Biochemist: The target is a WXG100 family type VII secretion target from Mycobacteroides: MDGRSDSGGVIRVRPEELHHSAAMLHEIAQDLKTAHGQAHGQLTDLLSEFGEGPARSMLAEHLSTWEEETRSHHEHLTGQAEFHTTMAHKFVEIDKL

The starting binder is a nanobody: QVQLVESGGGLVQPGGSLRLSCVASGFTSSLGYANWFRQAPGKEREFVAGVYDFFGTTYYADSVKGRFTVSRDDAKNTVYLQMNSLKPEDTGVYYCKRHPRRNGEALWGQGTQVTVSS

Where is the site?

Structural biologist: It is almost entirely helical, spanning target K33 to S48 and R56 to E75, with E52 in a loop between. All structures and binding outcomes here are computed estimates, and none has been measured. Numbering runs sequentially along each chain, without an antibody scheme. The starting nanobody, our first template, cannot be placed reliably.

Biochemist: What do the nanobody mutations Y52W and H99K do?

Structural biologist: The calculation favors them, and this design becomes the template. A pose emerges with W52, in CDR2, against target H40, L63, S64 and E67, while K99, in CDR3, finds no consistent partner. The broad indole ring plausibly anchors the loop, though neither mutation is tested alone.

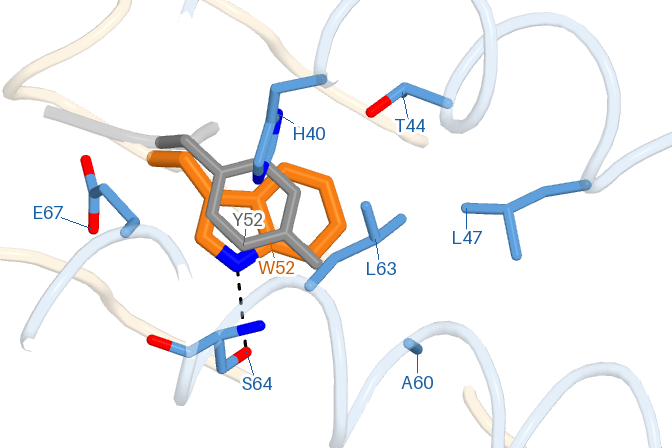
Y52W near target H40, L63, S64 and E67, with the old side chain gray, the new orange and the target blue. Here and below, any dashes link polar atoms that lie close in one sampled model; the text follows the consensus of the predictions, so the two can differ.

Biochemist: And F54T with F55L, in CDR2?

Structural biologist: Binding is far less likely, by the model. In the template, F54 lies against target K33, E67, T70, R71 and H74, and F55 against H36, G37, H40, E67 and T70. The pose becomes uncertain, perhaps because smaller side chains cannot cover that surface.

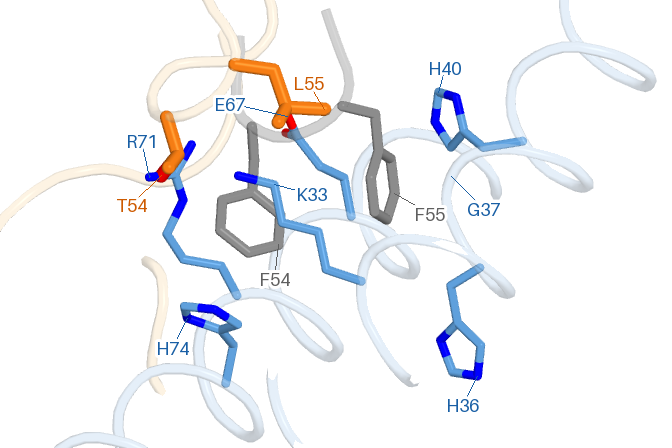
F54T and F55L laid onto the template's pose, near target K33, H40 and E67.

Biochemist: What about W52Y with F55L?

Structural biologist: The calculation strongly disfavors it, and no reliable placement remains. Both mutations shrink side chains that meet target H40 and E67, which may weaken a shared patch.

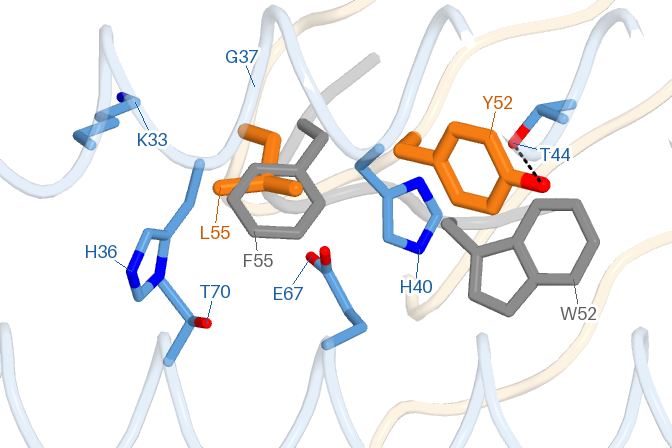
W52Y and F55L near target H40, T44 and E67.

Biochemist: How do L31G in CDR1 and R102W in CDR3 fare?

Structural biologist: Predicted binding is about level, so the template stays. The pose shifts, and R102's salt bridge to target E75 gives way to W102 resting on S64, T65 and E68. G31 grazes the target where L31 had no steady contact, while nanobody Y33 leaves target S64. Gains and losses may cancel.

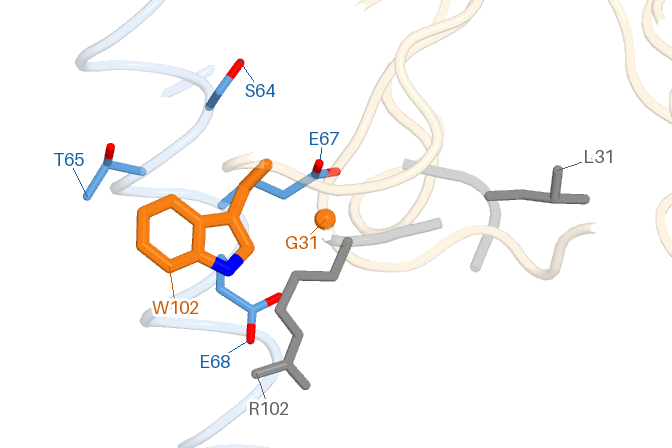
L31G and R102W near target S64, T65 and E68, with the old binder laid onto the new pose.

Biochemist: Suppose we take S30T and F54I?

Structural biologist: That is much less likely to bind, by the model, with no dependable pose. S30, in CDR1, only brushes target E68 and R71, so I suspect the larger loss is F54's flat ring, which branched isoleucine cannot mimic.

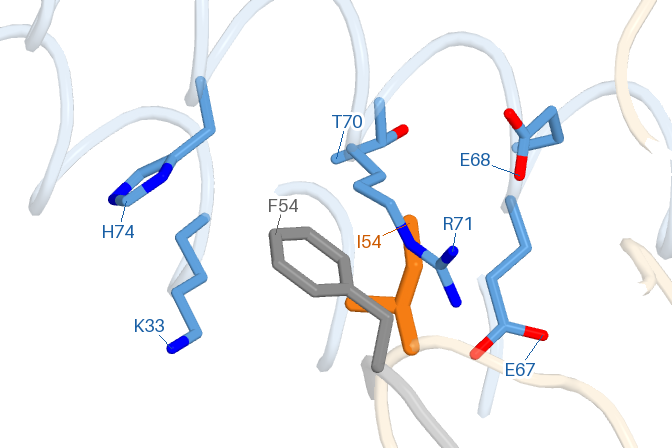
F54I near target K33, T70, R71 and H74.

Biochemist: What of N35F with R102M?

Structural biologist: The calculation is essentially indifferent, and neither is kept. In a shifted pose, the previously unengaged position 35 in CDR1 skims target A60, and M102 trades the E75 salt bridge for a light touch on E68. That bridge appears dispensable.

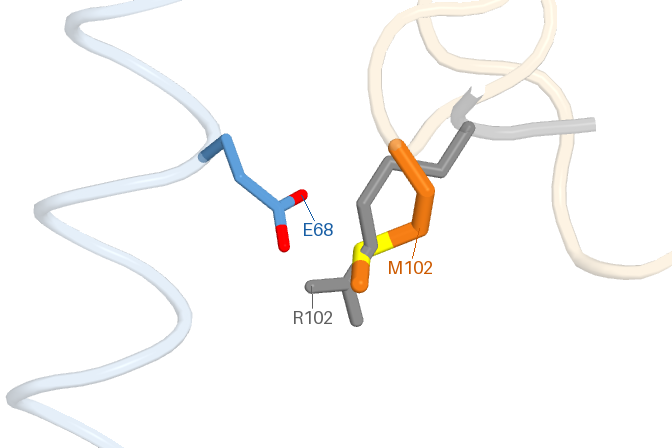
R102M near target E68, with the old binder laid onto the new pose.

Biochemist: And D53K with R102L?

Structural biologist: They are heavily disfavored by the calculation, and the pose is unresolved. In the template, D53 in CDR2 hydrogen-bonds through its backbone to target E67. Since other designs tolerate losing R102, reversing the charge at 53 is the likelier cause, though leucine could contribute.

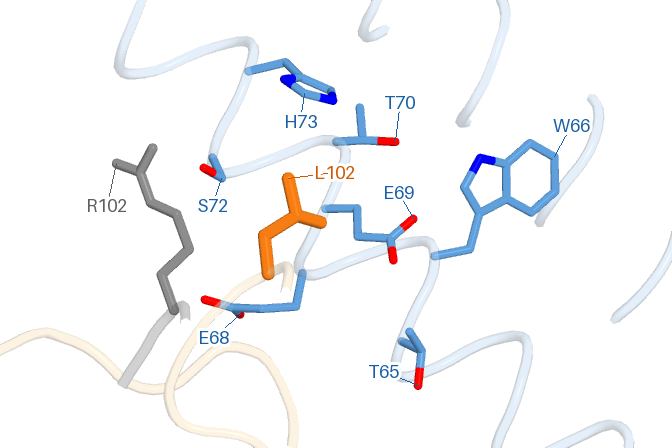
R102L laid onto the template's pose, near target E68, E69 and S72.

Biochemist: What happens with S30W and F54L?

Structural biologist: The modelled chance of binding drops sharply, and the nanobody has no clear position. Tryptophan may crowd target E68 and R71, while leucine removes the ring lying against R71 and H74.

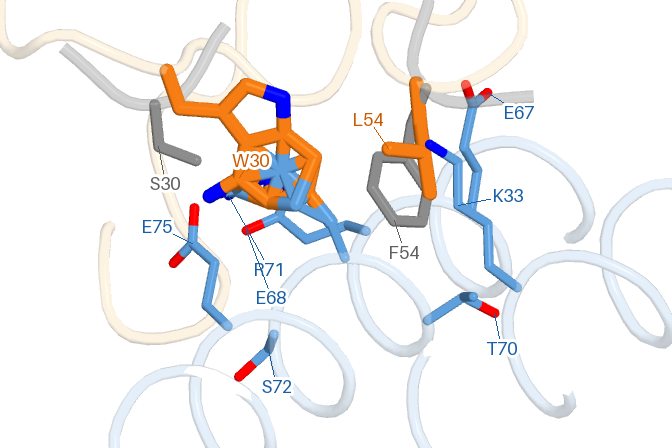
S30W and F54L near target E68, T70 and R71.

Biochemist: How about F55L with Y59F?

Structural biologist: The calculation comes down hard against the pair, leaving no trustworthy pose. Y59, in CDR2, rests on target T44 and L47. Phenylalanine drops only its hydroxyl, so losing the ring at 55 seems the bigger disturbance.

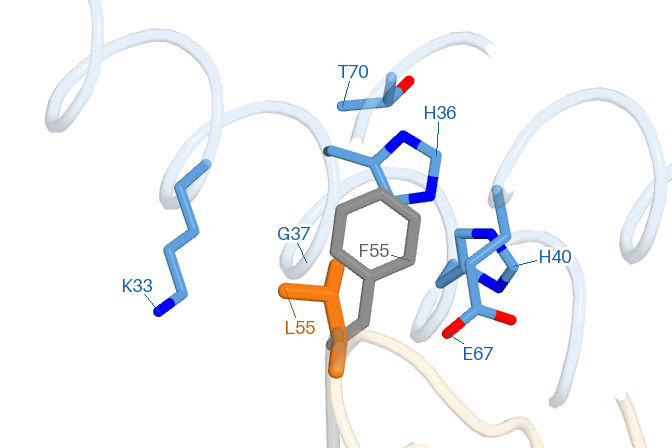
F55L near target H36, G37 and H40.

Biochemist: And F55L with G104L?

Structural biologist: This is less likely to bind, by the model, though a pose survives. L55 keeps target G37, H40 and E67 and adds a backbone hydrogen bond to E67, but loses H36 and T70, suggesting leucine underfills the space. Position 104, in CDR3, has no steady contact either way.

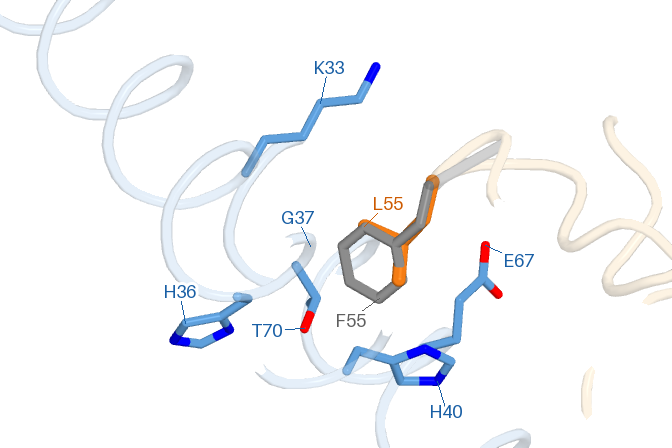
F55L beside target H36, H40, E67 and T70.

Biochemist: What if F55L comes with T58S?

Structural biologist: It is strongly disfavored by the calculation, and placement becomes unreliable. T58, in CDR2, has no regular target partner, which points toward position 55 again. The contacts don't explain why this pairing costs more than the previous one.

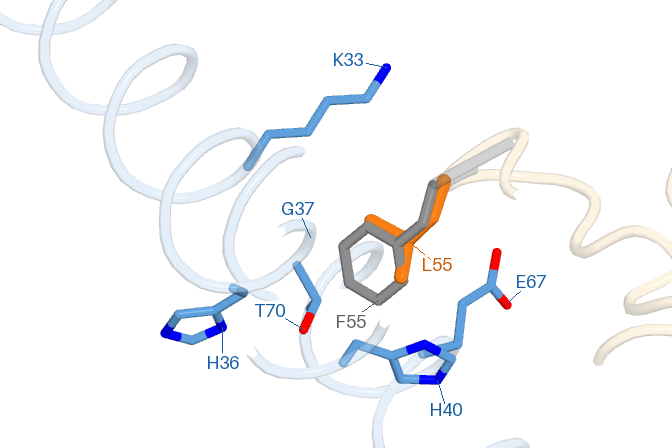
F55L near target G37, H40 and E67.

Biochemist: What about W52F and F54L?

Structural biologist: By the model, binding becomes far less likely, with no settled pose. Both side chains adjoin target E67 in the template and both shrink. An aromatic ring at 52 evidently cannot secure the pose in this combination.

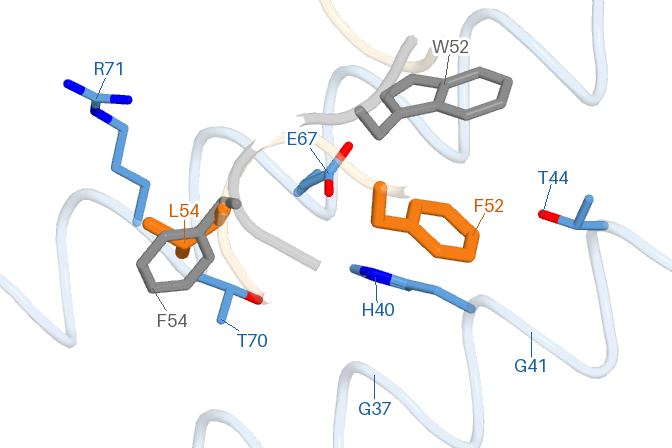
W52F and F54L near target H40, E67 and R71.

Biochemist: And Y33D in CDR1 with P100L in CDR3?

Structural biologist: The calculation strongly favors them, making this the new template. Where Y33 leaned on target S64, D33 hydrogen-bonds to it, despite the like charge of nearby E67. L100 makes no steady contact. Nanobody K99 now hydrogen-bonds to S64 and forms a salt bridge with target E61, and framework E46 reaches target E52. A smaller residue at 33 or a loop freed from proline might let K99 settle in, but the effects cannot be separated.

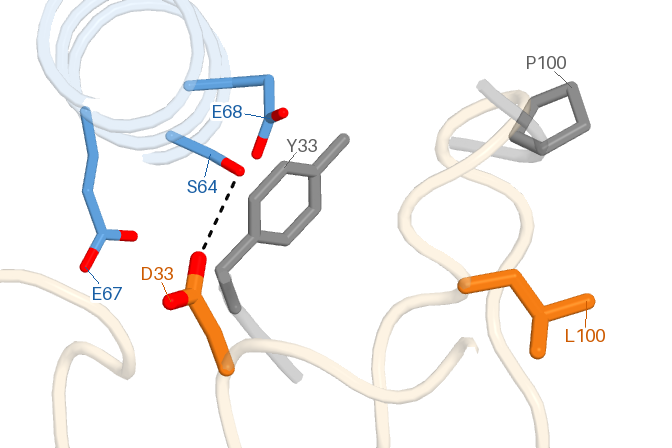
Y33D and P100L near target S64, E67 and E68.

Biochemist: On that template, what do F54H and F55R do?

Structural biologist: They make binding much less likely, by the model, and the pose is no longer credible. Both phenylalanines cover the helices and hydrogen-bond through their backbones to target E67. Polar replacements probably cost more to bury there.

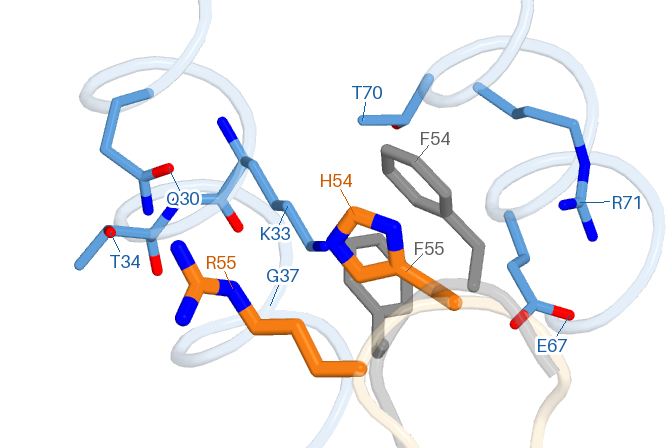
F54H and F55R laid onto the template's pose, near target K33, E67 and R71.

Biochemist: And F55R with K99R?

Structural biologist: These are severely disfavored by the calculation, with no convincing placement. A charged side chain may suit the surface around target G37 poorly, and arginine may not reproduce K99's bonds to E61 and S64.

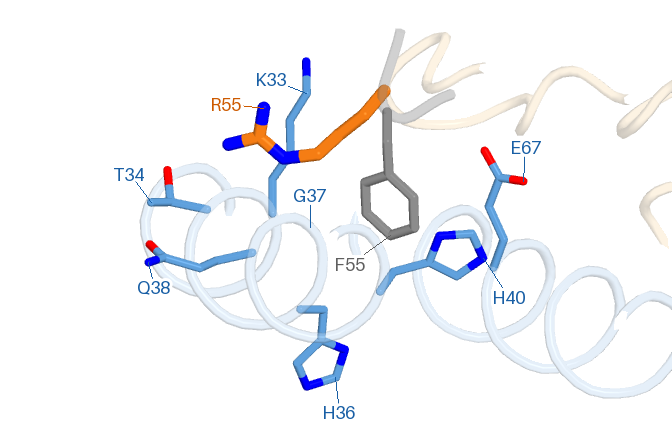
F55R near target H36, G37 and H40.

Biochemist: How does F54L do with Y59R?

Structural biologist: The calculation disfavors it, although the pose holds. L54 retains its other contacts but misses target H74, and R59 keeps T44 but loses L47. Framework E46 and F47 lose their packing against target E52 and R56, and nanobody R101 loses its salt bridge to E75. The interface seems to loosen at both ends.

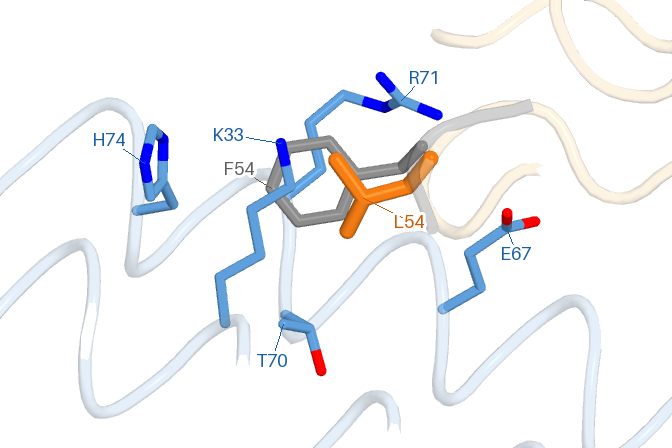
F54L near target K33, R71 and H74.

Biochemist: What about Y59K with K99R?

Structural biologist: That design is far less likely to bind, by the model. K59 also keeps target T44 without L47. R99 merely grazes S64 and lacks the E61 bridge, while nanobody D33 loses its S64 bond and E46 leaves target E52. Keeping the positive charge is apparently not enough, so lysine's shape may matter.

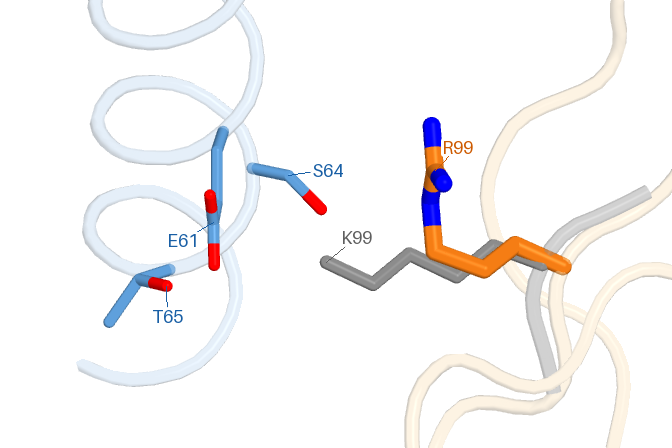
K99R near target E61, S64 and T65.

Biochemist: Which design is best overall?

Structural biologist: The one carrying Y33D, Y52W, H99K and P100L, which the calculation favors far above the start, with a moderately confident interface: QVQLVESGGGLVQPGGSLRLSCVASGFTSSLGDANWFRQAPGKEREFVAGVWDFFGTTYYADSVKGRFTVSRDDAKNTVYLQMNSLKPEDTGVYYCKRKLRRNGEALWGQGTQVTVSS

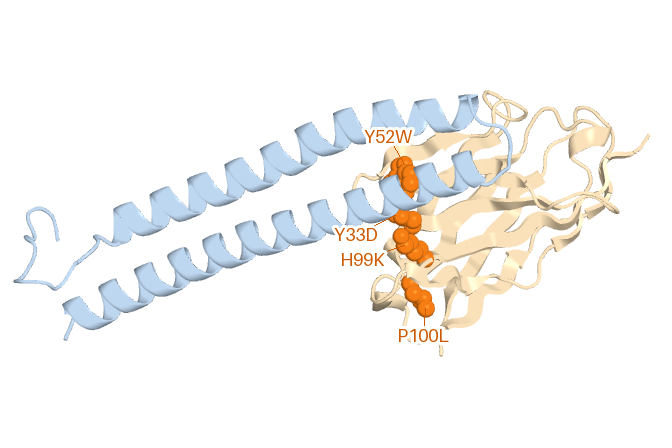
The final complex, with the target pale blue, the binder pale orange and side chains differing from the start as orange spheres.

Biochemist: So what does this target want from a binder?

Structural biologist: The predictions favor an aromatic CDR2: W52 against target H40, L63 and S64, F54 along K33, R71 and H74, F55 over H36 and G37, and Y59 on T44 and L47. The backbone of residues 53 to 55 hydrogen-bonds to target E67, while acidic D53 pairs with R71. Around that core, they favor D33 and K99 at target S64, with K99 also reaching E61, in a design that includes L100. Nanobody R101 at target E75 and the framework at E52 and R56 extend the interface, whereas position 102 tolerates some change.

They disfavor designs with smaller or polar replacements for W52, F54 or F55, a positive charge at 53 or 59, or arginine at 99. Every design changes two residues, so these preferences for individual positions remain inferences.